# Editing a nanobody against a bacterial PAS domain S-box protein

Target, a bacterial PAS domain S-box protein: MSADEIKSSENGKENTMEREELFSATFEQAAVGIAHMAPDGQWLRVNRKLCDIVGYSRDELIKLTFQDITFPADLETDLEYVRQMLADEIKTYSMEKRYIRKDKSIVWINLTVSLVRKHSGEPEYFISVVEDIMGHKQAEAALRETQRQLTLLIANLPGVVYRCRWKLGTHP

Starting nanobody, numbered sequentially along the chain: EVQLVESGGGLVQTGDSLRLSCAASGSILGANNVAWFRQAPGKQRELVARVFSGGSTVYADFAKVRFTISRDTAKQTVYLQMSSLRPEDTAVYYCAVIVNWRQYWGQGTQVTVSS

Predicted structure:
Amino acid sequence: MSADEIKSSENGKENTMEREELFSATFEQAAVGIAHMAPDGQWLRVNRKLCDIVGYSRDELIKLTFQDITFPADLETDLEYVRQMLADEIKTYSMEKRYIRKDKSIVWINLTVSLVRKHSGEPEYFISVVEDIMGHKQAEAALRETQRQLTLLIANLPGVVYRCRWKLGTHP
Amino acid sequence: EVQLVESGGGLVQTGDSLRLSCAASGSILGANNVAWFRQAPGKQRELVARVFSGGSTVYADFAKVRFTISRDTAKQTVYLQMSSLRPEDTAVYYCAVIVNWRQYWGQGTQVTVSS
């Protein structure tokens, strides 16, 4: 075995270890929740952000399943997507749904899921990406309430139509 | 279609042991994710123990030492062995199973521990 072959083998091993360390840091420190989940629902890995979103420690969360933390009314849609993925009808899905935090408060999240298969074609694990969208939901609700209030204000005006620009809100 | 039946509950004294059983229609308890939950009066339902399809088990902190979950594949039955029972263990105990990603619940069995 030449010295070049020995050095190439050593460099390959070091590059593999560097990739594993980068993956671990990226996984753990990502700004979104990330999980790996076995086909039977077991959480194989969860990152820090997912734990923060749902308010469970890592040790607590791995004892649960996504069925335990999914708001009941949202579970059926998620399960139908999972069935389609397992049947190889779709490769990925996204949906908004609600998680129930440890303190029982509700959090809106955007869930994106893909399925990793072995070379044999058998399912190996799901990858779940979880984004907290409470800020977005709250902004939407505030806008909708403002629009409703404007509609009610307009409906209660005397029967006069104003032809004025963006100064309509200053008219009593 | 999936029916779960818990049994083995009852009234016992502090320090006693009980074994709860969960049986199901069909052959679903031998290989699926099965859990015991409990709900005390005025409290939220909480996980007690779980056995995953691969055979690994997890326990709530209060159950780690005193409770054991086990599966009998031949009988298609899952058990919860509870020992050194305390009044705070008083609750309705529920069996739950995940089949095709859906979670099904039994009706529960009452465990009452007197002082």

All structures and binding outcomes here were computed, not measured in an experiment.

## Trial 1: R50H/F52V

With R50H/F52V, both in CDR2, predicted affinity fell far below that of the starting design, which remained the incumbent. R50 had formed a salt bridge with target D68, hydrogen-bonded to the K63 backbone and rested against T65, while F52 had met target Q42. The variant could not be placed reliably, but a shorter, mostly neutral histidine probably could not replace arginine's bonds.

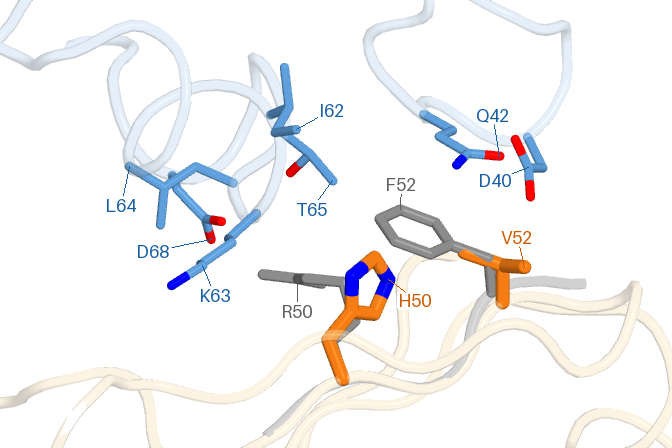
R50H/F52V overlaid on the earlier pose, with old side chains gray, new ones orange and target residues, including Q42, K63 and D68, blue. Dashes in these pictures mark polar contacts in a single prediction; some don't hold up in repeat predictions, and the text doesn't count them.

## Trial 2: R50H/V58E

R50H/V58E ranked far worse. V58 in CDR2 had lain against target K63, where glutamate might have offered a complementary charge, but no dependable pose emerged. Losing R50 was the shared suspect, although neither trial isolated it.

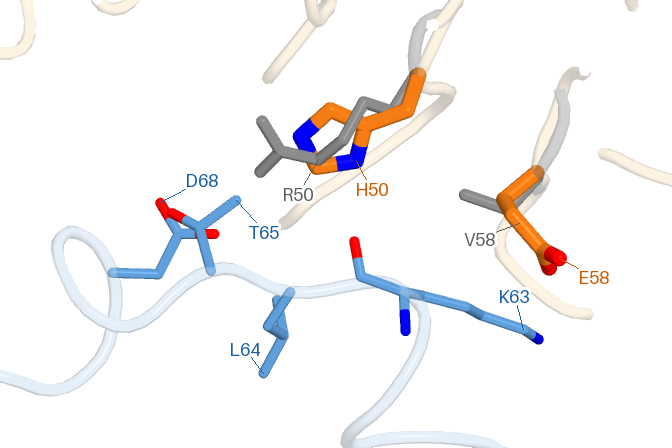
R50H/V58E overlaid on the earlier pose, near target K63 and D68.

## Trial 3: L29S/Q103N

Predicted affinity rose with L29S/Q103N, and both edits were carried forward. Position 29 in CDR1 had no stable target contact before or after, and the shorter N103 in CDR3 lost a hydrogen bond to target D68. Elsewhere, F52 gained packing against target G41 and T65, and G54 replaced S53 in bonding to target D40. This CDR2 rearrangement may have outweighed the lost bond.

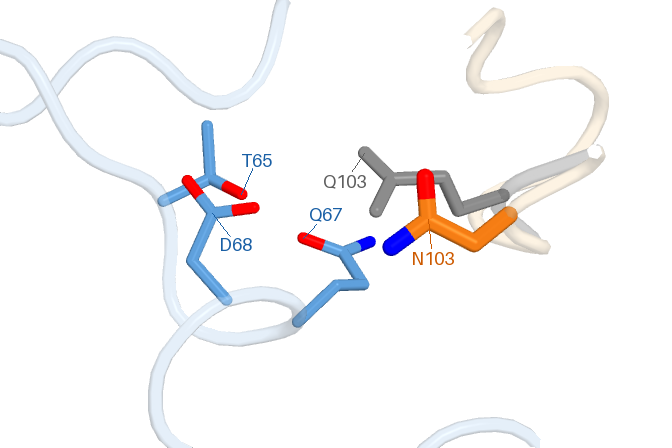
Q103N beside target T65, Q67 and D68.

## Trial 4: R50F/V58I

R50F/V58I was computed to be strongly unfavorable. Its binding geometry was uncertain. Isoleucine only modestly enlarged position 58, so the likelier cause was phenylalanine, which lacked the charge and hydrogen-bond donors that R50 had offered target D68 and K63.

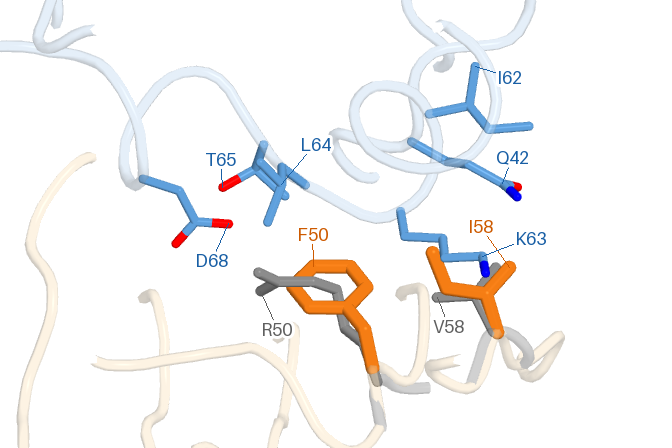
R50F/V58I overlaid on the earlier pose, near target K63, T65 and D68.

## Trial 5: F52H/R102H

F52H/R102H underperformed badly in silico. F52 had covered target D40, G41, Q42 and T65, while R102 in CDR3 had paired with target E76 and leaned on L79. With no trustworthy model of the new complex, weaker packing and a lost salt bridge were only plausible explanations.

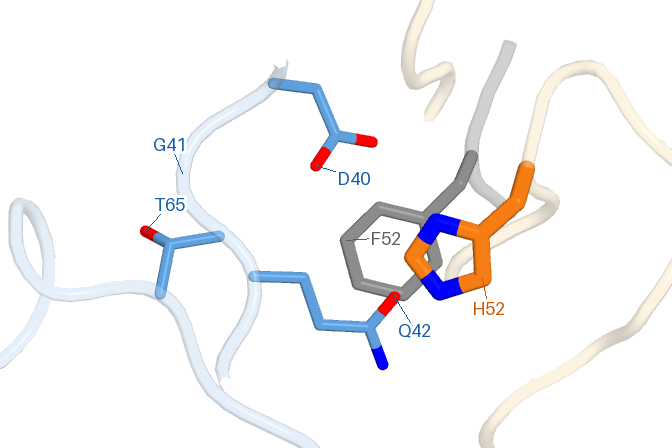
F52H among target D40, G41, Q42 and T65.

## Trial 6: S56N/N103Q

S56N/N103Q ranked better and became the incumbent, retaining S29. N56 in CDR2 kept serine's hydrogen bond to target Q42 and added packing against it. The restored Q103 only grazed target T65, Q67 and D68. The larger polar side chain at 56 may have fitted Q42 better, but either edit could have contributed.

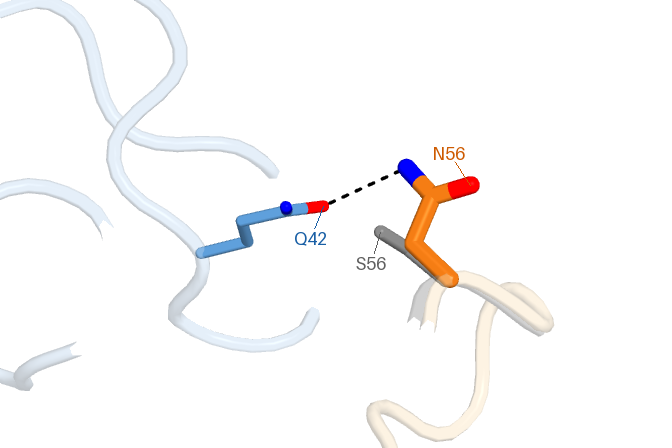
S56N beside target Q42.

## Trial 7: S53P/R102G

After S53P/R102G, predicted affinity fell steeply. Glycine gave up the salt bridge to target E76 and most of the contact with L79. P53 settled against target D40, but F52 lost its packing on target D40 and G41, and G54 lost its backbone hydrogen bond. Both the missing charge and a proline-constrained CDR2 may have mattered.

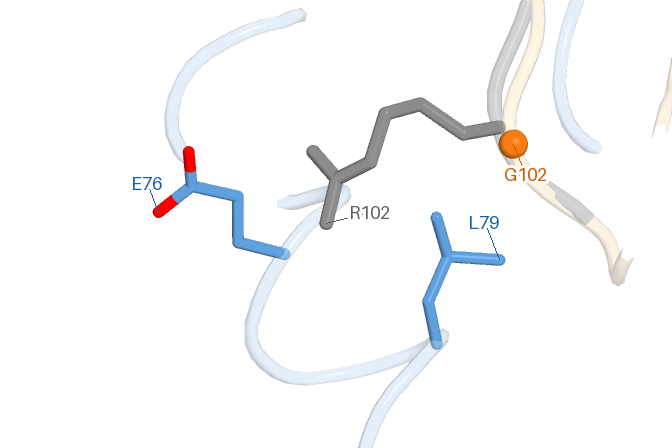
R102G beside target E76 and L79.

## Trial 8: F52Y/R102K

F52Y/R102K was expected to hurt binding. Tyrosine preserved phenylalanine's contacts, whereas lysine only brushed target E76 and L79, and binder N56 lost its packing on target Q42. Positive charge alone seemed insufficient at 102, perhaps because the salt bridge needed arginine's longer reach.

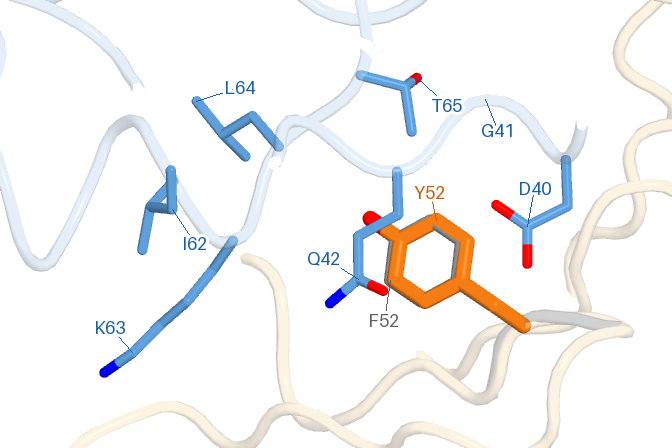
F52Y among target residues including D40, G41, Q42 and T65.

## Trial 9: N33E/I98S

N33E/I98S ranked worse than the incumbent. I98 in CDR3 had packed against target T65 and Q67, but the small serine scarcely reached Q67, and R102 slipped off target L79. In CDR1, E33 lost asparagine's faint contacts with target D40 and T65. Reduced packing was a plausible cause, possibly compounded by repulsion from D40.

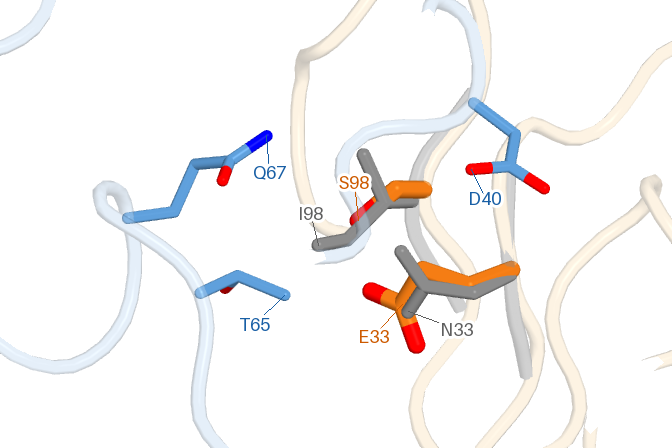
N33E/I98S near target D40, T65 and Q67.

## Trial 10: N56L/V58A

N56L/V58A was computed to be highly unfavorable. Leucine's side chain could not hydrogen-bond to target Q42, though alanine still met target K63. Binder L47, R50 and F52 each lost some packing, while F52 gained contact with target K63 and S53 bonded to target D40. These gains apparently did not offset the losses.

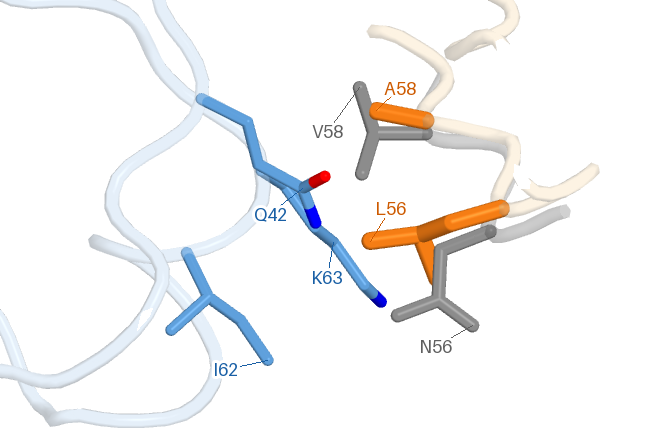
N56L/V58A near target Q42, I62 and K63, with the old binder overlaid on the new pose.

## Trial 11: N32H/N56D

Predicted affinity fell sharply with N32H/N56D. The contacts did not explain this: H32 in CDR1 packed more closely on target D40, and D56 kept the hydrogen bond and packing with target Q42. A new negative charge near the loop carrying D40 was one possible liability.

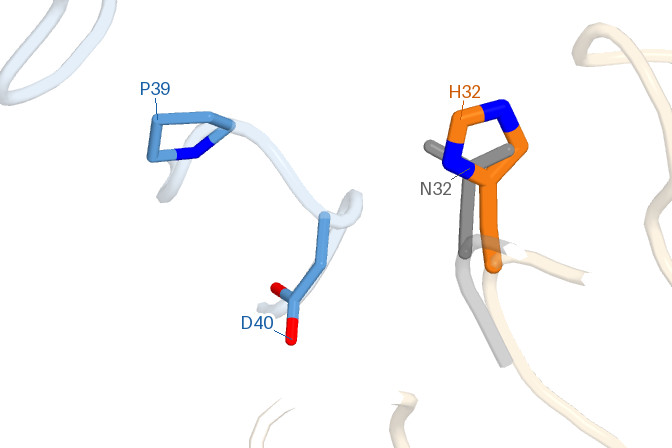
N32H beside target P39 and D40.

## Trial 12: V58F/I98R

V58F/I98R ranked far worse. Yet F58 extended its packing from target K63 to Q42 and I62, and R98 added a hydrogen bond to target Q67 and a salt bridge to D68. R102 did lose contact with target L79. Crowding or the cost of burying a charge may have outweighed the added interactions.

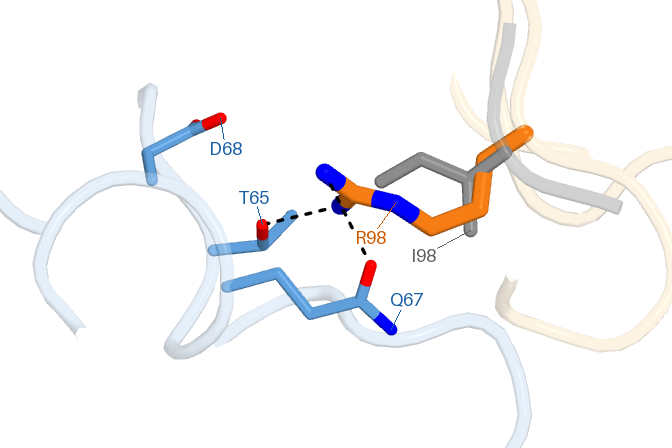
I98R beside target T65, Q67 and D68.

## Trial 13: N33S/G54S

N33S/G54S outperformed the incumbent in silico, and both edits were kept. S54 retained the backbone hydrogen bond to target D40 and added another through its hydroxyl, a good partner for a carboxylate. S33 made no lasting contact, and N56 lost packing on target Q42 while staying bonded to it. The new bond was a likely contributor, though G54S was not tested alone.

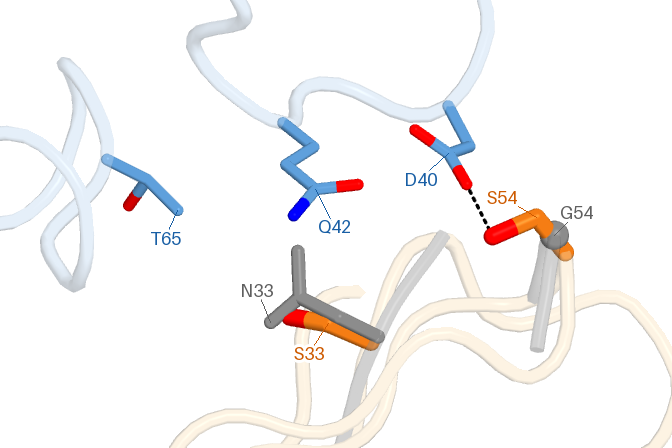
N33S/G54S near target D40, Q42 and T65.

## Trial 14: I98H/Q103H

I98H/Q103H was expected to hurt binding severely. H98 still lay against target T65 and Q67. In the incumbent, Q103 had packed on target Q67 and hydrogen-bonded to D68, but H103 merely skimmed both. A rigid ring may have been a poor substitute for the flexible amide, although a cost at 98 remained possible.

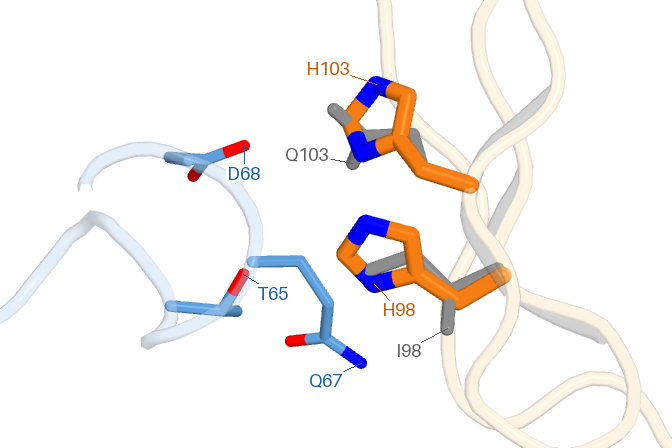
I98H/Q103H beside target T65, Q67 and D68.

## Trial 15: R50K/F52I

R50K/F52I underperformed by a wide margin in silico, and its placement on the target was unresolved. Lysine kept the charge but perhaps could not span target D68 and the K63 backbone as arginine had. Isoleucine also removed the flat ring that had covered target D40 through Q42.

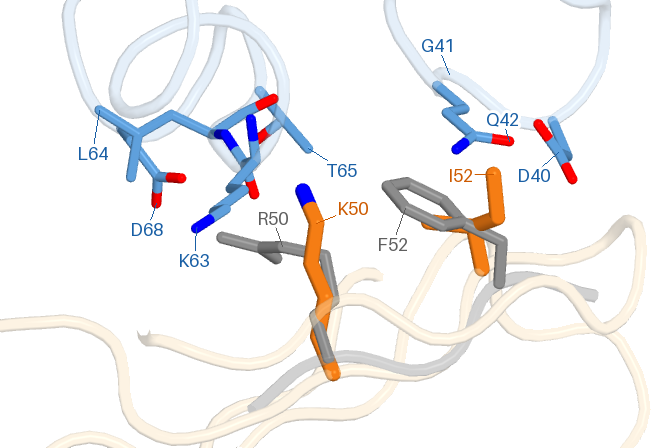
R50K/F52I overlaid on the earlier pose, near target D40, Q42, K63 and D68.

## Trial 16: S29L/N56S

S29L/N56S, which restored two starting residues, ranked far worse. S56 lost the hydrogen bond to target Q42, and L29 made no steady contact. F52 lost packing on target D40, G41 and T65, while S53 returned to D40. This partly reversed the shift in trial 3, suggesting that position 29 influenced CDR2 indirectly.

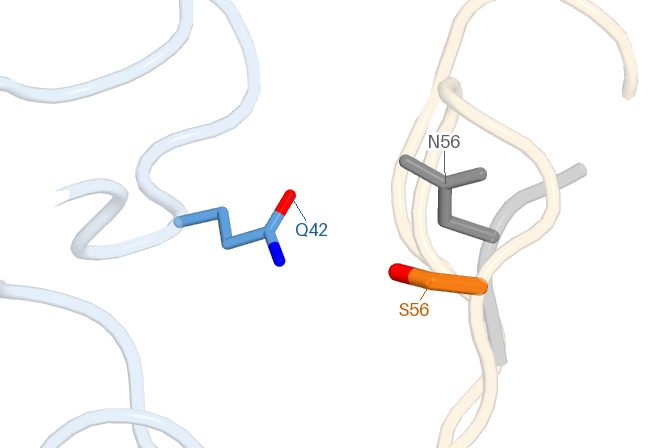
N56S beside target Q42.

## The final design: L29S/N33S/G54S/S56N

The best design came from trial 13. It ranked far better than the start, and its interface was predicted with confidence.

Final sequence: EVQLVESGGGLVQTGDSLRLSCAASGSISGANSVAWFRQAPGKQRELVARVFSSGNTVYADFAKVRFTISRDTAKQTVYLQMSSLRPEDTAVYYCAVIVNWRQYWGQGTQVTVSS

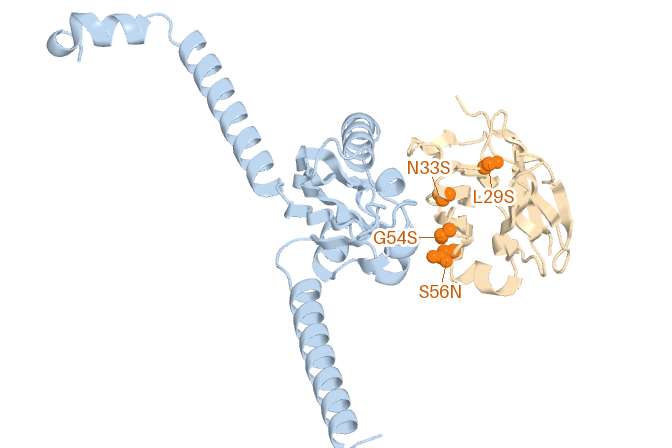
The whole final complex, with the target pale blue, the binder pale orange and the L29S/N33S/G54S/S56N side chains as orange spheres.

## What this target wants from a binder

Because edits came in pairs, preferences at single positions were inferences. In CDR2, the predictions favored arginine at 50 to link target D68 and the K63 backbone, and phenylalanine at 52 to cover target D40 through Q42 and T65. They also favored neutral hydrogen-bonding residues, S54 for target D40 and N56 for target Q42, with a compact V58 against target K63.

In CDR3, they favored a hydrophobic I98 on target T65 and Q67, arginine at 102 for target E76, and glutamine at 103 for target D68, though asparagine was tolerated. W101 was never edited, but its broad modelled contact with target M37, P39, F66, L79, V82 and L86 argued for keeping a large aromatic there. In CDR1, serines at 29 and 33 accompanied gains without steady target contact.

The predictions disfavored every variant that replaced either arginine, even with lysine, as well as those that introduced acidic residues at 33, 56 or 58, put leucine at 56, or changed the size of V58 or I98. Small polar refinements around the existing interface fared better than added bulk.